# Fitting a nanobody to a 5-oxoprolinase subunit

A phenylalanine on a strand marks this site on the target, a bacterial 5-oxoprolinase subunit B family protein. Other aromatic rings, several arginines and a glutamate share the surface.

Target sequence: MAVVYDGPDLAEVAGQTGLSEAEVVAAHTATPWRVAFGGFAPGFAYLVGGDPRLRVPRRAEPRTTVPAGSVGLAGEFSGVYPRASPGGWQLIGRTDVVLWDLDREPPALLAAGATVRFVAVPA

Starting nanobody: QVQLQESGGGLVQAGGSLRLSCAASGNLSNFVFMGWYRQAPGKERELVAGILSDDYLEYADSVKGRFTISRDNAKNTVYLQMNSLKPEDTAVYYCAVLLRSPRDRSKIKDYWGQGTQVTVSS

That phenylalanine is target F37, which initially touches binder F33, L52 and L98, one from each binding loop (CDR1, CDR2 and CDR3). Numbering runs sequentially along each chain, not by an antibody scheme, and every change is made in the binder. All structures and outcomes here are computer predictions, not laboratory measurements.

## 1. Position 56

Problem: Binder Y56, in CDR2, rests against target R58. What follows from changing Y to K at position 56?

Solution: The candidate scores below the starting design, and the prediction cannot place it reliably. Lysine probably suits this spot poorly because it replaces a ring that can lie along arginine with a repelling positive charge.

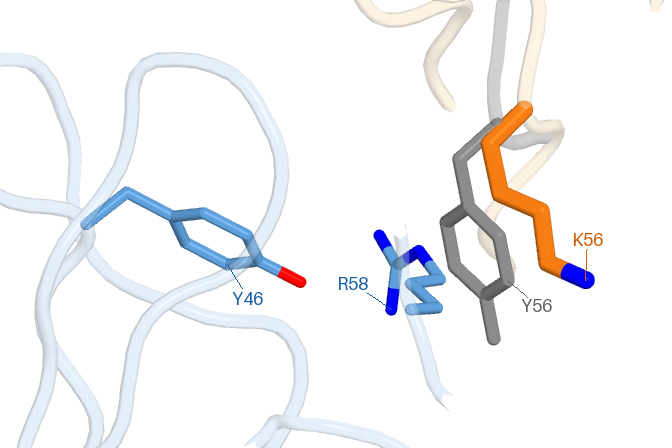
Y to K at position 56, with the old side chain in gray, the new one in orange and target Y46 and R58 in blue. Each close-up shows one of several predicted models, with close polar atoms joined by dashes; a bond that most other predictions lack is treated as absent in the text.

## 2. Positions 50 and 56

Problem: In CDR2, G50 has no steady partner, while Y56 leans on target R58. How do G to S at position 50 and Y to F at position 56 fare?

Solution: The pair comes out ahead in the prediction and becomes the best design so far. F56 keeps the contact with target R58, suggesting that the hydroxyl is dispensable, and S50 grazes target F40 and Y46. The binder shifts, bringing its F33 onto target Y46 and F77 but losing hydrogen bonds from its S53 and E58. Neither change can take sole credit.

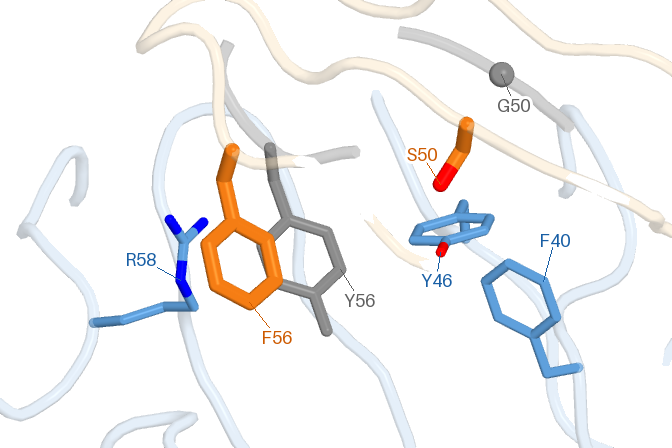
Y to F at position 56 and G to S at position 50, beside target F40, Y46 and R58.

## 3. Position 33

Problem: F33, in CDR1, now touches target F37, Y46 and F77. What does F to L at position 33 do?

Solution: The modelled interaction gets much weaker, and no dependable binding arrangement emerges. In this design, leucine may be too small to bridge those aromatic rings.

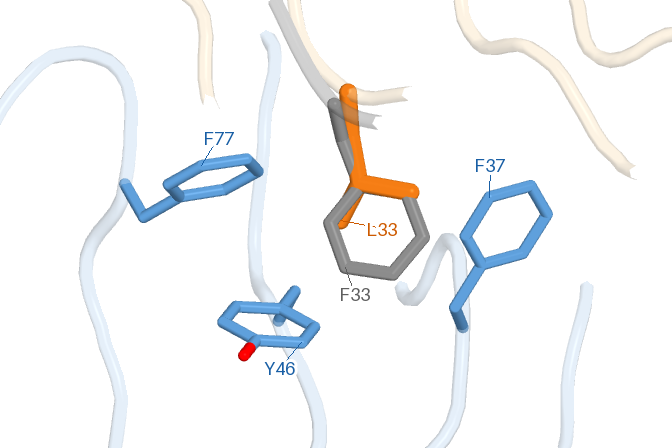
F to L at position 33, near target F37, Y46 and F77.

## 4. Positions 33 and 100

Problem: R100, in CDR3, forms a salt bridge with target E76 but lies near the positive target R55. What if R to F at position 100 joins F to L at position 33, whose ring meets target F37, Y46 and F77?

Solution: This candidate falls far behind in the prediction, with its placement uncertain. The leucine alone produces a similar drop, so little can be learned about F100.

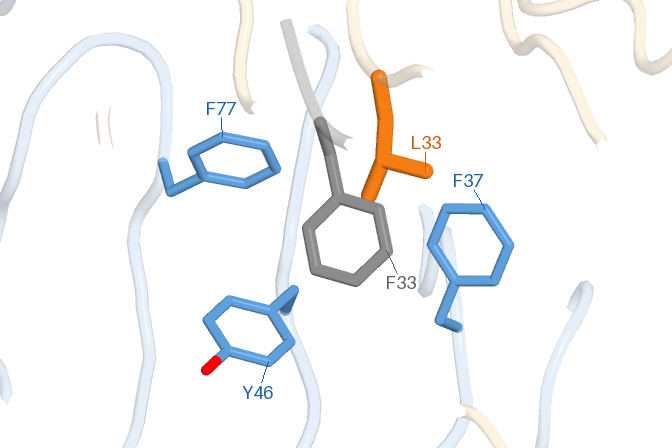
This pair's F to L at position 33, with target F37, Y46 and F77.

## 5. Positions 100 and 110

Problem: In CDR3, R100 pairs with target E76, while D110 forms a salt bridge with target R34 and touches target F37. What comes of R to F at position 100 with D to W at position 110?

Solution: The combination is predicted to be harmful. F100 lies against target V48 and E76, W110 touches target F37, and the binder shifts so that its F33 leaves target Y46 and F77. Losing both salt bridges may cost more than the new packing returns.

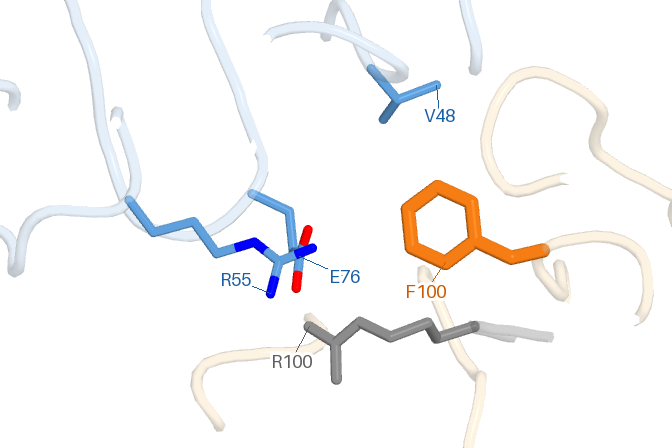
R to F at position 100, among target V48, R55 and E76.

## 6. Positions 54 and 98

Problem: D54, in CDR2, makes a salt bridge with target R58, and L98, in CDR3, nestles against target A36, F37 and F77. How does the site respond to D to E at position 54 and L to F at position 98?

Solution: The candidate scores far below the best design so far and finds no convincing fit. Both changes add size while keeping the general chemistry, so crowding at either position is plausible.

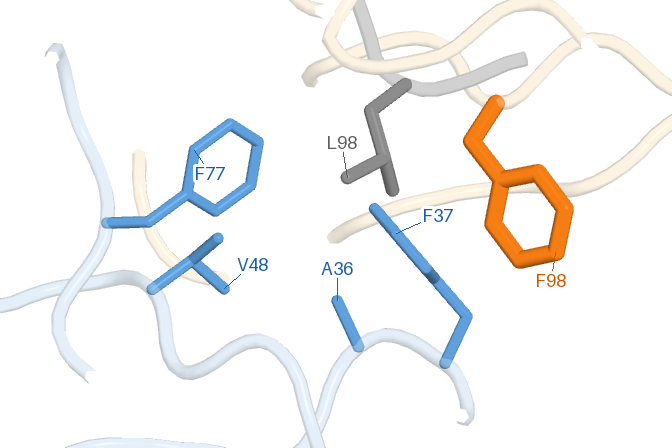
L to F at position 98, with target A36, F37, V48 and F77.

## 7. Positions 58 and 59

Problem: In CDR2, E58 rests on target F40, which binder Y59 only brushes. What happens with E to W at position 58 and Y to L at position 59?

Solution: The modelled interaction weakens greatly, leaving the binder's position unresolved. Tryptophan may be too bulky beside target F40, although the lost tyrosine could also matter.

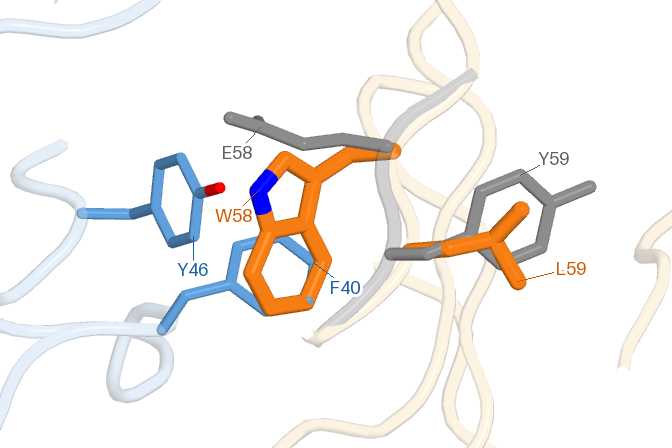
E to W at position 58 and Y to L at position 59, overlaid on the earlier design's pose near target F40 and Y46.

## 8. Positions 56 and 108

Problem: F56 lies along target R58. I108, in CDR3, touches target V48 and makes a backbone hydrogen bond to target R34. Where do F to D at position 56 and I to M at position 108 lead?

Solution: Together they are predicted to be very harmful, and no trustworthy complex forms. Aspartate could attract arginine, yet this result and the earlier lysine hint that position 56 needs a ring more than a charge. The flexible methionine may share the blame.

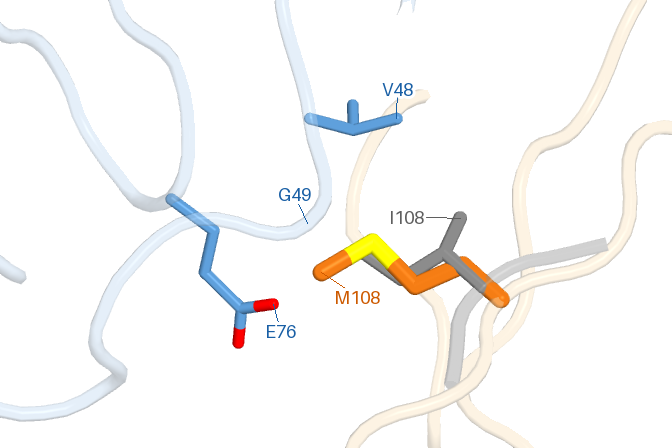
I to M at position 108, near target V48, G49 and E76.

## 9. Positions 58 and 108

Problem: Binder E58 meets target F40, and binder I108 meets target V48 and R34. What is the effect of E to I at position 58 with I to V at position 108?

Solution: The candidate comes out far behind in the prediction, without a settled orientation. A branched side chain may fit poorly at position 58, or the shorter valine may lose packing.

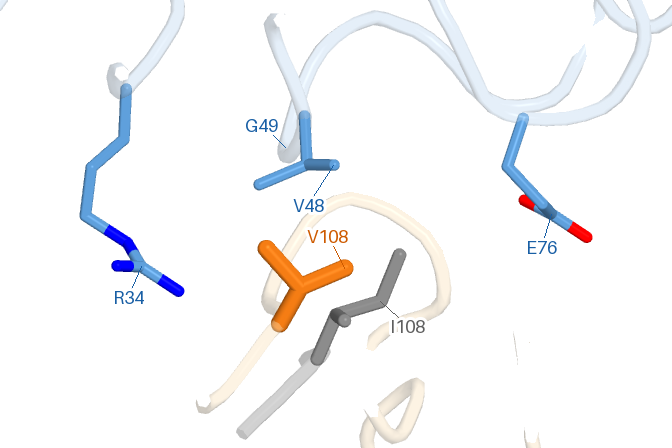
I to V at position 108, overlaid on the earlier design's pose with target R34, V48, G49 and E76.

## 10. Positions 50 and 100

Problem: Binder S50 skims target F40 and Y46, while binder R100 sits near target E76 and R55. How about S to G at position 50 with R to F at position 100?

Solution: The modelled interaction gets stronger, and both changes are carried forward. F100 settles against target V48 and E76. The binder shifts, its V32 and L52 reaching target F37 and its F33 trading target Y46 and F77 for F40. Relieving repulsion from target R55 may help, but F100 also appears in candidates 4 and 5, so any benefit seems to depend on the accompanying changes.

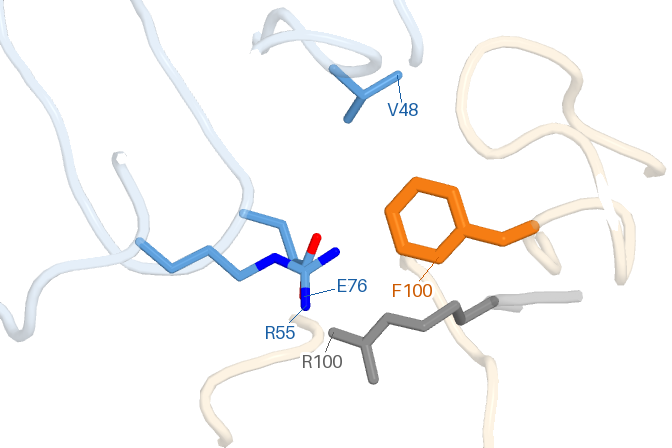
R to F at position 100, beside target V48, R55 and E76.

## 11. Positions 58 and 106

Problem: E58 now touches target F40 and hydrogen-bonds to target Y46. S106, in CDR3, has a backbone hydrogen bond to target R34. What do E to L at position 58 and S to R at position 106 bring?

Solution: This pair scores far below the best design so far and cannot be placed with confidence. Leucine cannot make glutamate's hydrogen bond, and arginine may repel target R34. Every replacement of E58 has fared badly, though always alongside another change.

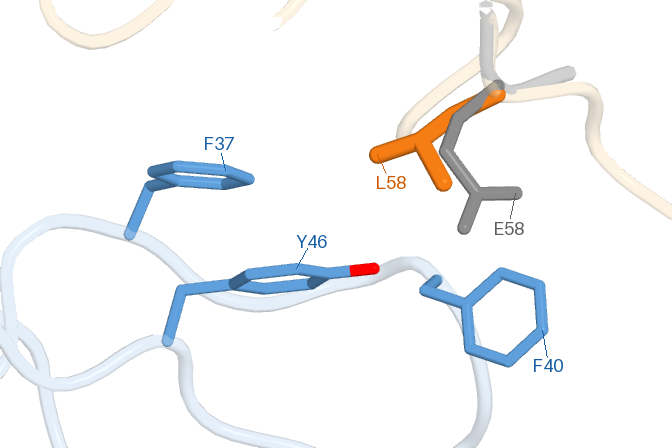
E to L at position 58, with target F37, F40 and Y46.

## 12. Position 98

Problem: Binder L98 presses against target F37. What follows from L to A at position 98?

Solution: The change is predicted to be very harmful. A98 has no steady contact with the target, so leucine's nonpolar reach probably matters for covering target F37.

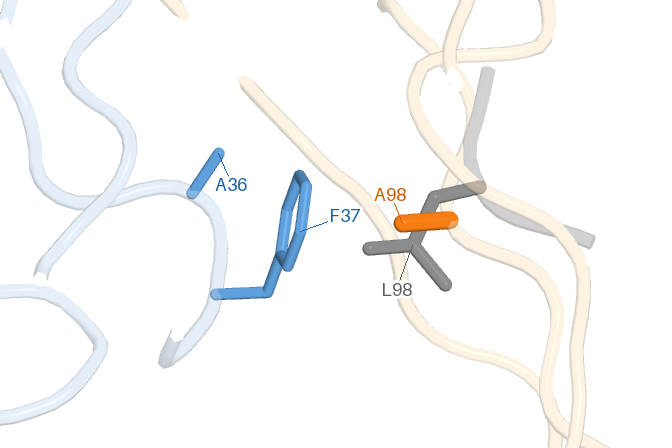
L to A at position 98, near target A36 and F37.

## 13. Position 54

Problem: Binder D54 pairs its negative charge with target R58. How does D to T at position 54 fare?

Solution: The modelled interaction becomes far weaker, and the docking is uncertain. Neutral threonine cannot form the salt bridge, which likely helps to anchor CDR2.

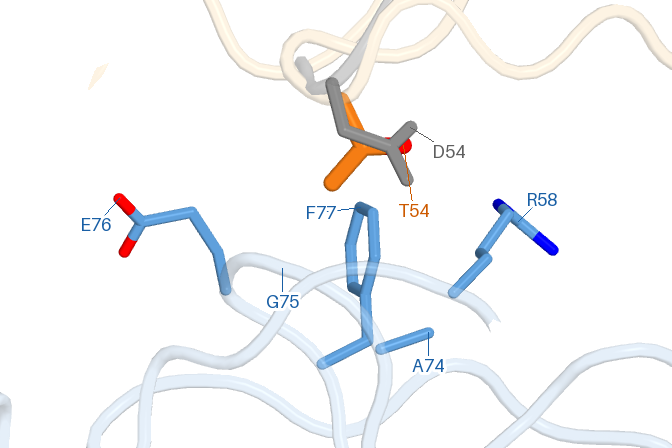
D to T at position 54, overlaid on the earlier design's pose near target R58, E76 and F77.

## 14. Positions 105 and 108

Problem: In CDR3, R105 forms a salt bridge with target E76 close to target R55, and I108 touches target V48. What results from R to Y at position 105 and I to V at position 108?

Solution: The candidate comes out behind in the prediction. Y105 only grazes target G49, and V108 touches target A36 instead of V48. The lost salt bridge and packing may outweigh any relief from repulsion.

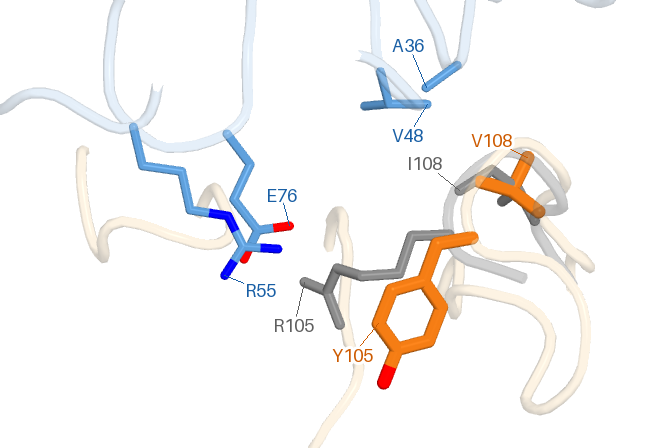
R to Y at position 105 and I to V at position 108, with target A36, V48, R55 and E76.

## 15. Positions 33 and 52

Problem: Binder F33 touches target F37 and F40, while L52, in CDR2, meets target F37, Y46 and F77. What about F to H at position 33 with L to T at position 52?

Solution: The pair scores below the best design so far. T52 keeps leucine's partners, H33 retains only target F37, and binder A60 reaches target F40. More polar side chains probably suit this aromatic patch less well.

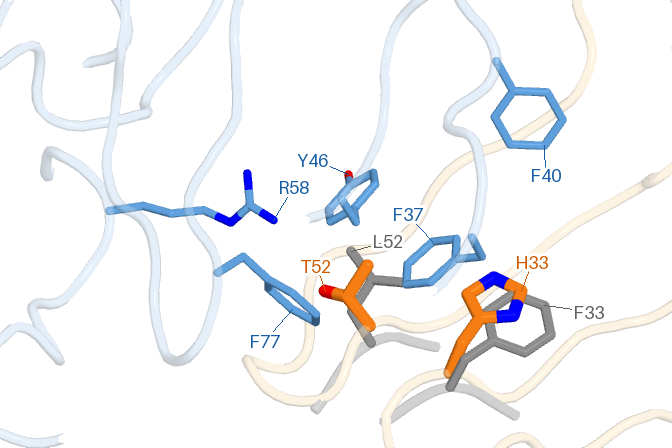
L to T at position 52 and F to H at position 33, among target F37, F40, Y46 and F77.

## 16. Position 33

Problem: With G50 and F100 in place, binder F33 rests on target F37 and F40. What does F to L at position 33 do here?

Solution: The change is predicted to be helpful and is kept. L33 touches only target F37. The contrast with candidate 3 suggests that, once this position no longer bridges to target Y46 and F77, a smaller nonpolar side chain fits better.

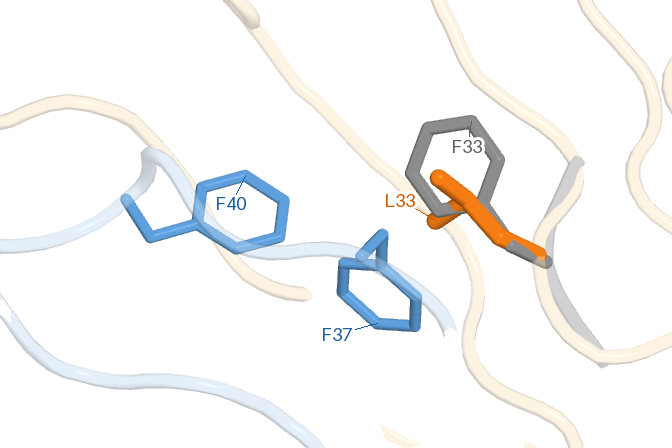
F to L at position 33, beside target F37 and F40.

## 17. Position 33

Problem: Binder L33 sits against target F37. What happens with L to Y at position 33?

Solution: The candidate comes out far behind in the prediction. Y33 touches both target F37 and F40, so lost contacts do not explain the drop. Its bulk or a poorly accommodated hydroxyl may be responsible.

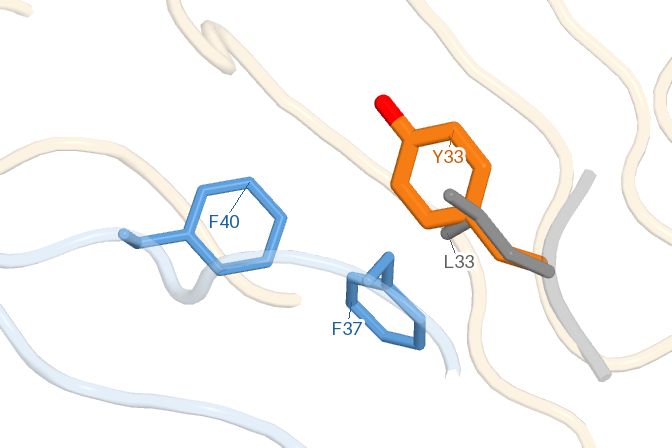
L to Y at position 33, near target F37 and F40.

## What the target wants

The overall best is candidate 16, which scores far above the start and has a confidently predicted interface. It carries F to L at position 33, Y to F at position 56 and R to F at position 100, with position 50 back to glycine.

Final sequence: QVQLQESGGGLVQAGGSLRLSCAASGNLSNFVLMGWYRQAPGKERELVAGILSDDFLEYADSVKGRFTISRDNAKNTVYLQMNSLKPEDTAVYYCAVLLFSPRDRSKIKDYWGQGTQVTVSS

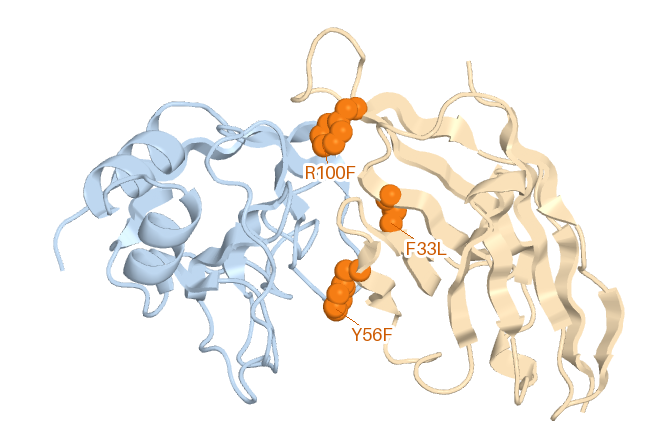
The whole final complex, with the target in pale blue, the binder in pale orange and side chains that differ from the start as orange spheres.

The predictions favor nonpolar cover for target F37 and its aromatic neighbours, supplied by binder V32, L33, L52, L98 and framework L47. Single changes support leucine at positions 98 and 33, though the preference at 33 depends on the surrounding design.

Around this core, they favor aspartate at binder position 54 and a ring at 56, both facing target R58. In CDR3, F100 and I108 cover target V48, R105 pairs with target E76, and S106 makes a backbone hydrogen bond to target R34. Evidence for these CDR3 choices, and for keeping binder E58 against target F40, comes only from combined changes.

The predictions argue against lysine at binder position 56, neutral threonine at 54, alanine at 98 and tyrosine at 33. More tentatively, they discourage extra bulk or polarity against the aromatic patch.